Side-chain substitutions in a nanobody against UPF0102 protein EYP36_06580

The target is UPF0102 protein EYP36_06580 from Calditrichota.

Target sequence: MSKTAKQQLGRKGEELAAAFLTKQGHKIISRNFRHGKGELDIVSIDSQVVVVSEVKSYLAPPLGAAEFRVNKQKQKQIIQTTYAFLAEHPNLQGMDVRFDVLIVDFSTYPAQIIRHRAAFWDEEGWG

Starting nanobody, numbered sequentially along the chain: EVQLVESGGGLVQAGGSLRLSCVASGISIKRNLMAWYRQPPGNERDWVATILPDYTSVADSVKGRFTVSRDNAKNTLYLQMNSLEPEDTATYYCWDRKKKIWGQGTLVTVSS

This is the structural model for those sequences.
Amino acid sequence: MSKTAKQQLGRKGEELAAAFLTKQGHKIISRNFRHGKGELDIVSIDSQVVVVSEVKSYLAPPLGAAEFRVNKQKQKQIIQTTYAFLAEHPNLQGMDVRFDVLIVDFSTYPAQIIRHRAAFWDEEGWG
Amino acid sequence: EVQLVESGGGLVQAGGSLRLSCVASGISIKRNLMAWYRQPPGNERDWVATILPDYTSVADSVKGRFTVSRDNAKNTLYLQMNSLEPEDTATYYCWDRKKKIWGQGTLVTVSS
Repeated sequence: MSKTAKQQLGRKGEELAAAFLTKQGHKIISRNFRHGKGELDIVSIDSQVVVVSEVKSYLAPPLGAAEFRVNKQKQKQIIQTTYAFLAEHPNLQGMDVRFDVLIVDFSTYPAQIIRHRAAFWDEEGWG
Repeated sequence: EVQLVESGGGLVQAGGSLRLSCVASGISIKRNLMAWYRQPPGNERDWVATILPDYTSVADSVKGRFTVSRDNAKNTLYLQMNSLEPEDTATYYCWDRKKKIWGQGTLVTVSS
């Protein structure tokens, strides 16, 4: 897959994920937030919880639980970037944070979205 | 028990400087999102500054005048306040996000 086609798949997956979250009652407050080497795909509010959603797009059905996982180094990066996000949004700093993984499966039409709520957590206690 | 204790407040003339301290006990602040807030007399508590291990942010109203810092060896958060103005008069509070706790506050009065 060319670099442009891979980027287009990722962007479409993120658009579908954002639409899915909106339909589920989330308020989307940020997309593609960057700080240092880290990036947050989608940040939203769900019932007074800040939800950070990592989006993973696939052209074929995910084959197993490993494809839903975010490795420990990536988890650390997402968590650290989330606290940088909170530092820039003082009104959100007191809210609880949840880390979700959204799988966008393009092997079907329409694409199917599988949400893994609270897929990982802040094991190091950053706060 | 977990406790935050602010100090360093007092009376200062406009244009002056103060450094506030917040000593944490019962919790390590090394990795925590920590913040300073202030409550002017008769008003709501306003955000002033936030610090992470490698990032800081300050409110627009104090940008260039206030600096937040942390000394991990002393488990202490600081707020350096320069070029103080009468509108900076407030009780200043330290806040820890991890435990969602406040200090007792330290009063800063800036006279003209």

All structures here are computed and every binding outcome is inferred from them, with nothing measured.

Round 1. L52V+S57G+K100D is predicted to be favorable for binding and replaces the starting design as the running best. In CDR2, V52 keeps the contact with target Y83 and exchanges A84 for A87, while position 57 stays at the fringe of the interface. In CDR3, D100 gives up the lysine's salt bridge to target D96 and hydrogen bond to the G94 backbone. These contacts do not explain the gain, and no single substitution can be credited.

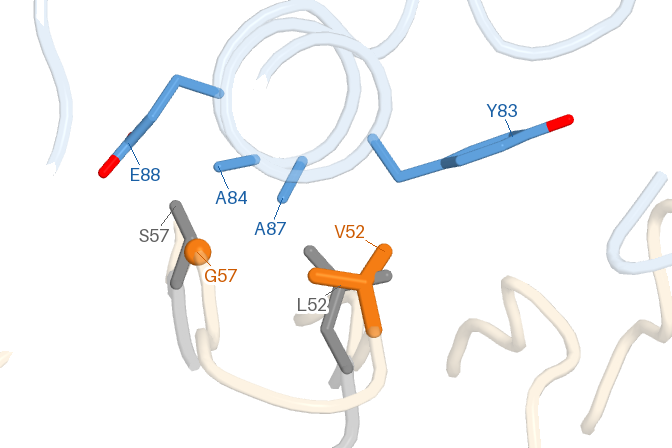
L52V and S57G beside target Y83, A84, A87 and E88, with old side chains gray, new ones orange and target residues blue. Dashes in these pictures mark polar contacts in a single prediction; the text follows the consensus of the predictions, so the two can differ.

Round 2. For L33V+D54T+R97N, the predicted outcome is a large loss of affinity, and the running best stands. The variant cannot be placed reliably on the target. Previously, L33 in CDR1 rested against target L86 and Q93, D54 in CDR2 was peripheral, and R97 in CDR3 hydrogen-bonded to the target backbone at Q93, M95 and G127. Losing the arginine is a plausible cause, although this round does not isolate it.

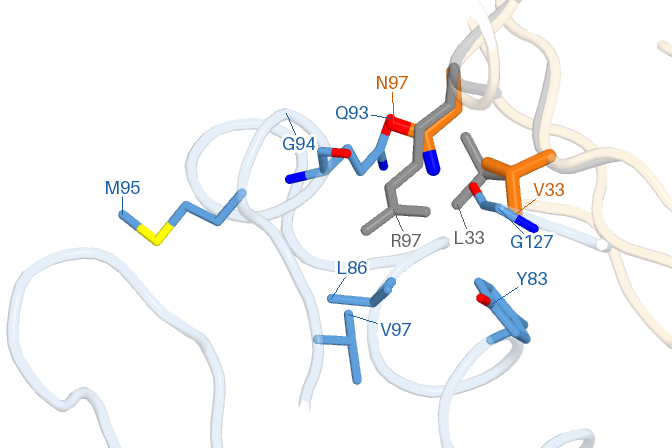
R97N and L33V, overlaid on the earlier pose, near target L86, Q93, M95 and G127.

Round 3. The modelled effect of P53L on binding is favorable, and the substitution is carried forward. The CDR2 proline had no consistent partner, whereas leucine reaches target Y83, probably burying more of its ring. Elsewhere, binder R31 gains a salt bridge to target D122 and a hydrogen bond to the G125 backbone, so part of the benefit may be indirect.

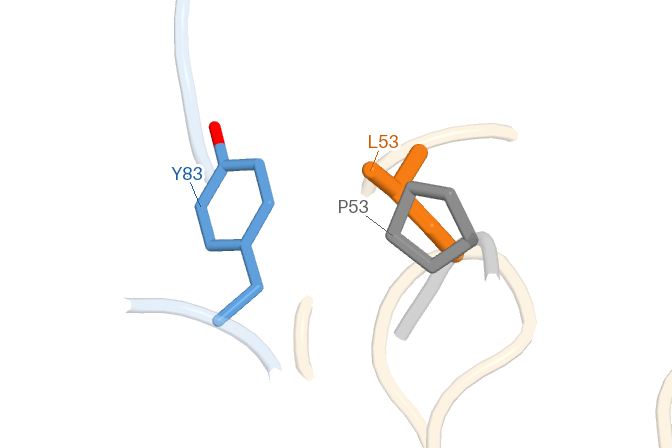
P53L beside target Y83.

Round 4. Owing to L33G, the complex is expected to weaken, so leucine stays. Glycine forms a main-chain hydrogen bond with target G127 but has no side chain to lay against Q93, and binder T50 loses contact with target A87. The lost packing, perhaps with added flexibility in CDR1, appears to outweigh the new backbone bonding.

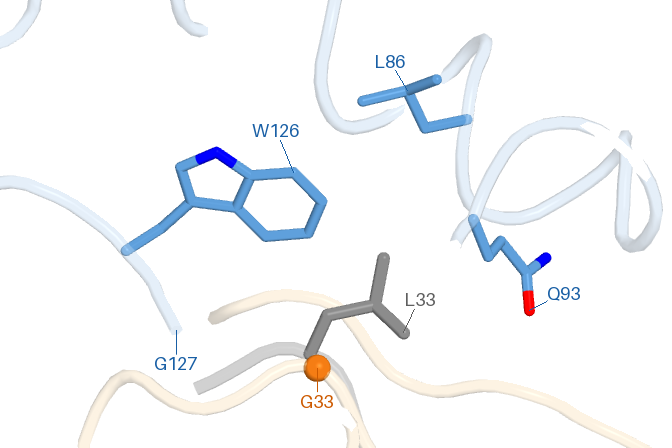
L33G among target L86, Q93, W126 and G127.

Round 5. Within the binder, T50S+V52P+G57E sharply decreases predicted affinity and is discarded. No dependable pose emerges for this CDR2 variant. T50 had touched target A87 and Q93 and hydrogen-bonded to the latter, while V52 lay against target Y83. Serine removes a methyl group, proline constrains the backbone, and glutamate brings a like charge near target E88, so any of the three could contribute.

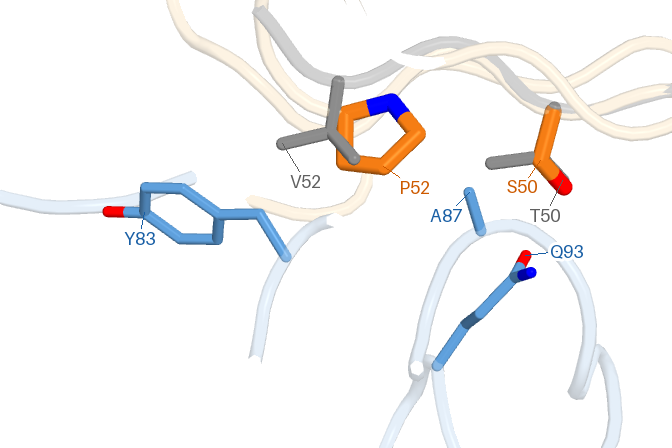
V52P and T50S, overlaid on the earlier pose, near target Y83, A87 and Q93.

Round 6. Y55R is computed to be strongly unfavorable for binding and is not kept. The CDR2 tyrosine lay across target H35, Q80, Y83 and A84. Arginine adds a hydrogen bond to H35 and a salt bridge to target E88, but leaves Q80 and Y83, and binder L53 also moves off Y83. Polar bonds seem a poor exchange for covering this helical surface with a ring.

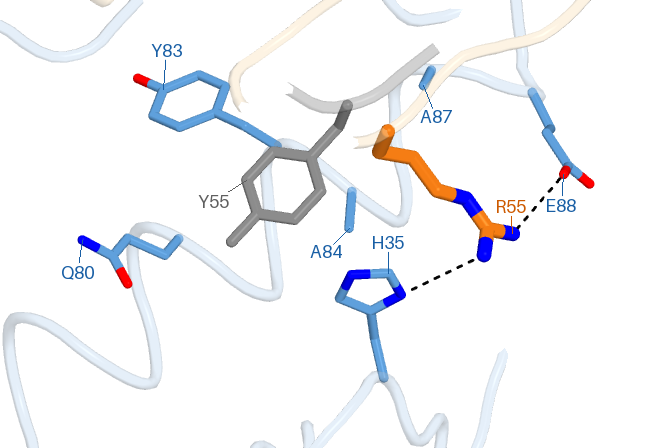
Y55R with target H35, Q80, Y83, A84 and E88.

Round 7. For R97Y, the prediction is a large loss of affinity, and arginine remains. Tyrosine touches target Q93 and G94 but makes none of the hydrogen bonds to the backbone of Q93, M95 and G127. Backbone carbonyls probably suit a long, positively charged donor better than a rigid, neutral ring.

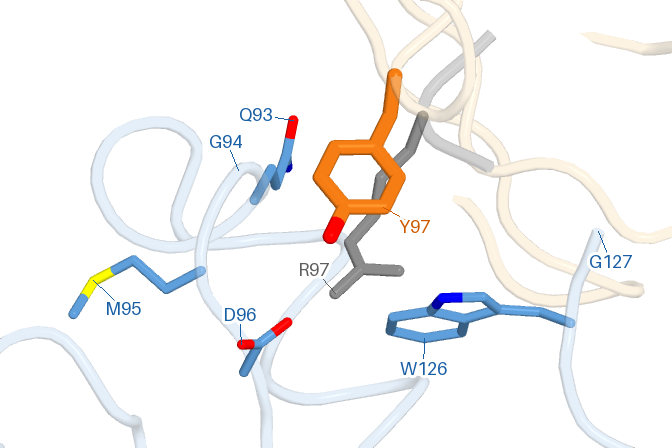
R97Y with target Q93, G94, M95 and G127.

Round 8. The predicted effect of R31K+L33Y+L53Y on binding is detrimental, leaving the running best unchanged. The pose shifts: Y33 spreads over target Y83, L86 and Q93 and forms new hydrogen bonds, while Y53 meets target Q80 and W126 instead of Y83. In CDR1, K31 rests on W126 without the arginine's salt bridges to target D122 and E124. That loss may outweigh the added contacts, but the effects cannot be separated.

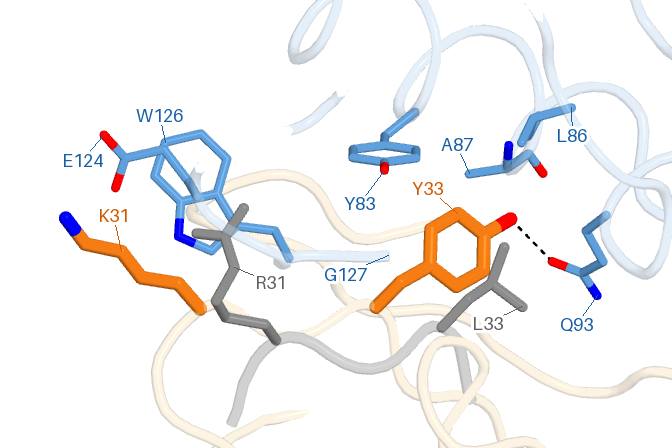
L33Y and R31K with target Y83, L86, Q93, E124 and W126.

Round 9. Owing to A35Q, the modelled complex weakens greatly, and alanine is retained. This CDR1 residue only grazed target Q93, yet with glutamine the binder has no well-defined placement. The position may lack room for a larger, polar side chain.

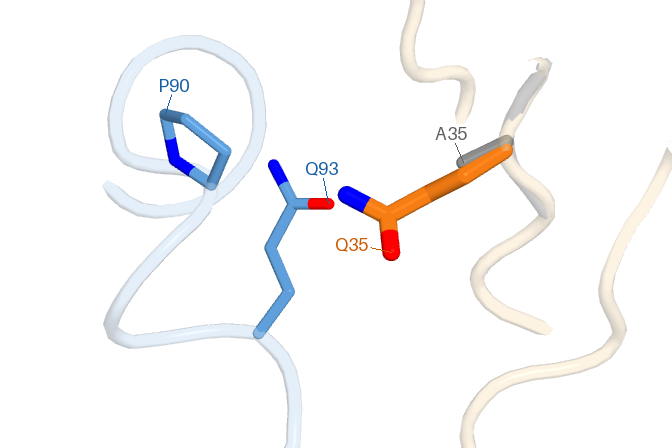
A35Q, overlaid on the earlier pose, near target P90 and Q93.

Round 10. Within the binder, Y55I decreases the expected affinity and is set aside. Isoleucine preserves contact with target Y83 and A84 but no longer reaches H35 or Q80. Hydrophobic character alone seems insufficient without the length and breadth of tyrosine.

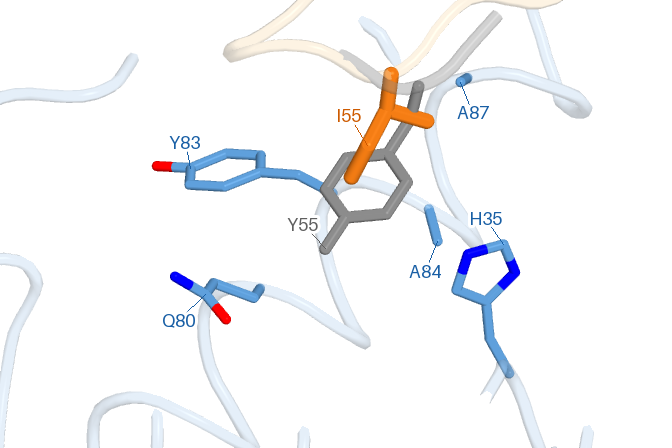
Y55I with target H35, Q80, Y83 and A84.

Round 11. T56D+R97I+K98N is predicted to be highly unfavorable for binding and is dropped. The variant's position on the target is uncertain. Isoleucine cannot supply the arginine's side-chain hydrogen bonds, K98 in CDR3 had leaned on target G127, and D56 in CDR2 puts an acid near target E88. Round 7 makes position 97 the leading suspect without clearing the others.

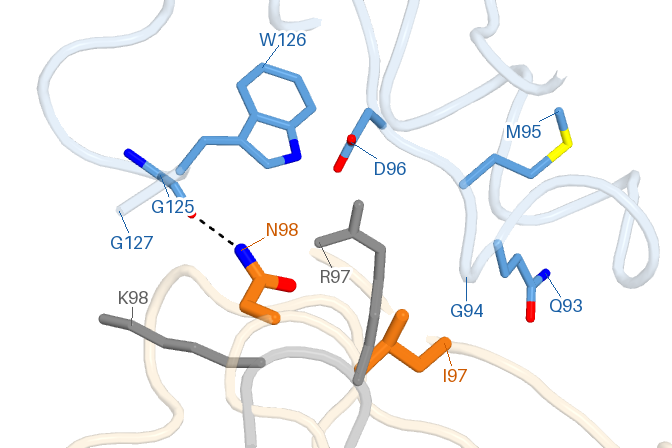
R97I and K98N with target Q93, M95, G125, W126 and G127.

Round 12. For V52L, the computed outcome is a gain of affinity, giving a new running best. The restored leucine keeps target Y83 and also reaches W126, plausibly bridging the two rings. Binder R31 gains a main-chain hydrogen bond with target G127 as binder R97 loses its bond to that residue. The gain in round 1 may therefore have come despite L52V, or the preference may depend on having L53 alongside.

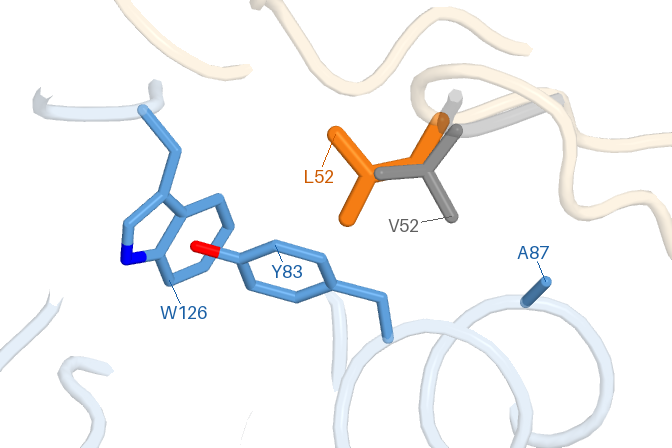
V52L with target Y83, A87 and W126.

Round 13. The modelled effect of W95N on binding is severely detrimental, so tryptophan stays. Its ring, in CDR3, lay against target Q93, whereas asparagine finds no lasting partner. Binder R97 also loses its hydrogen bonds to the Q93 and M95 backbone, and a new salt bridge from binder K98 to target D96 does not compensate. W95 may help hold R97 in position.

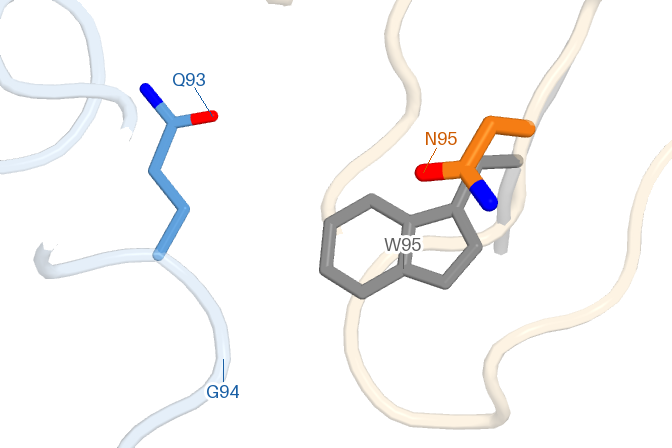
W95N beside target Q93 and G94.

Round 14. Owing to L33P, the complex is predicted to weaken markedly, and the running best stands. Leucine had touched target Q93 and, by this stage, shared a main-chain hydrogen bond with target G127. With proline, no reliable pose is found, possibly because it lacks an amide hydrogen and distorts the local backbone.

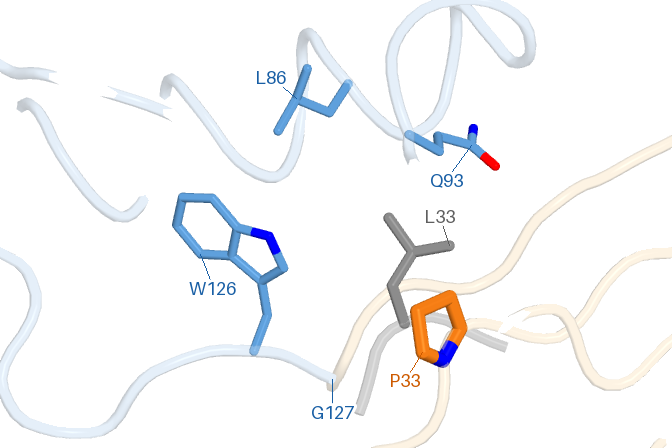
L33P with target L86, Q93, W126 and G127.

Round 15. Within the binder, R97K greatly decreases computed affinity and is not adopted. Lysine retains the hydrogen bonds to the target backbone at Q93 and M95 and the packing against Q93, W126 and G127, so the contacts do not explain the loss. The flat guanidinium group of arginine may offer a fit that charge alone cannot.

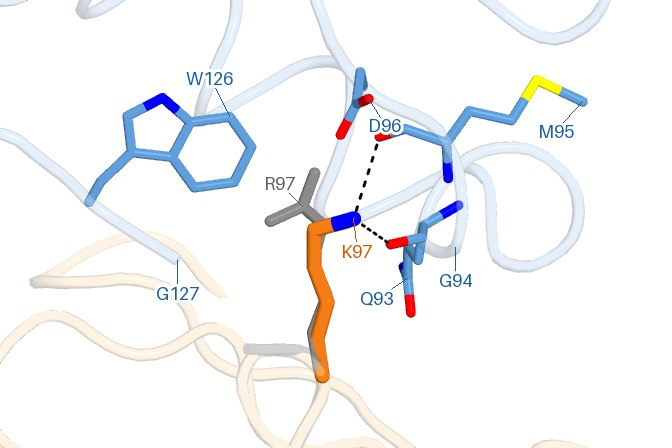
R97K with target Q93, M95, W126 and G127.

Round 16. L52V+Y55M+K98T is expected to be unfavorable for binding and is not carried forward. M55 covers the tyrosine's partners plus target H35, and T98 still meets target G127. However, V52 loses target W126, and binder R31 and L33 lose their main-chain bonds with G127. Undoing round 12 could account for the decline, leaving the roles of methionine and threonine unresolved.

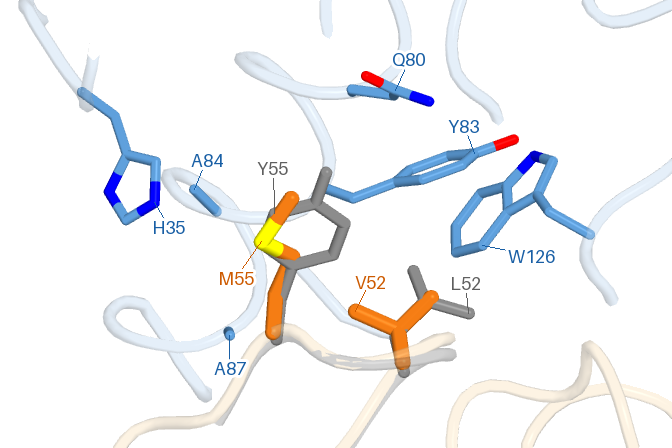
Y55M and L52V with target H35, Q80, Y83, A84 and W126.

The best design overall is that of round 12. It carries P53L+S57G+K100D and is predicted to bind far better than the starting nanobody.

Final sequence: EVQLVESGGGLVQAGGSLRLSCVASGISIKRNLMAWYRQPPGNERDWVATILLDYTGVADSVKGRFTVSRDNAKNTLYLQMNSLEPEDTATYYCWDRKKDIWGQGTLVTVSS

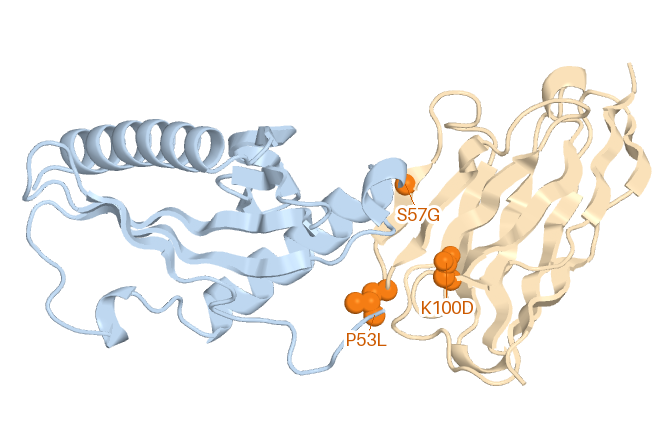
The whole final complex, with the target pale blue, the binder pale orange and side chains that differ from the start as orange spheres.

The predictions favor a binder that covers the target helix around Y83 with nonpolar and aromatic side chains. Leucines at binder positions 52 and 53 meet Y83, with L52 extending to target W126, and tyrosine at 55 spans target Q80, Y83 and A84. Binder L33, T50 and W95 surround target Q93, while framework W47, never varied, rests on target P90.

Along the target's loops, the predictions favor arginine at binder position 97 to bond with the backbone, and even lysine is a poor replacement. Arginine at 31 pairs with target D122 and E124, although its contribution is never isolated. The changes to avoid are glycine or proline at 33, glutamine in place of the small A35, arginine or isoleucine at 55, and asparagine at 95. In these models, an added salt bridge or hydrogen bond does not make up for lost packing at positions 33, 55 or 95.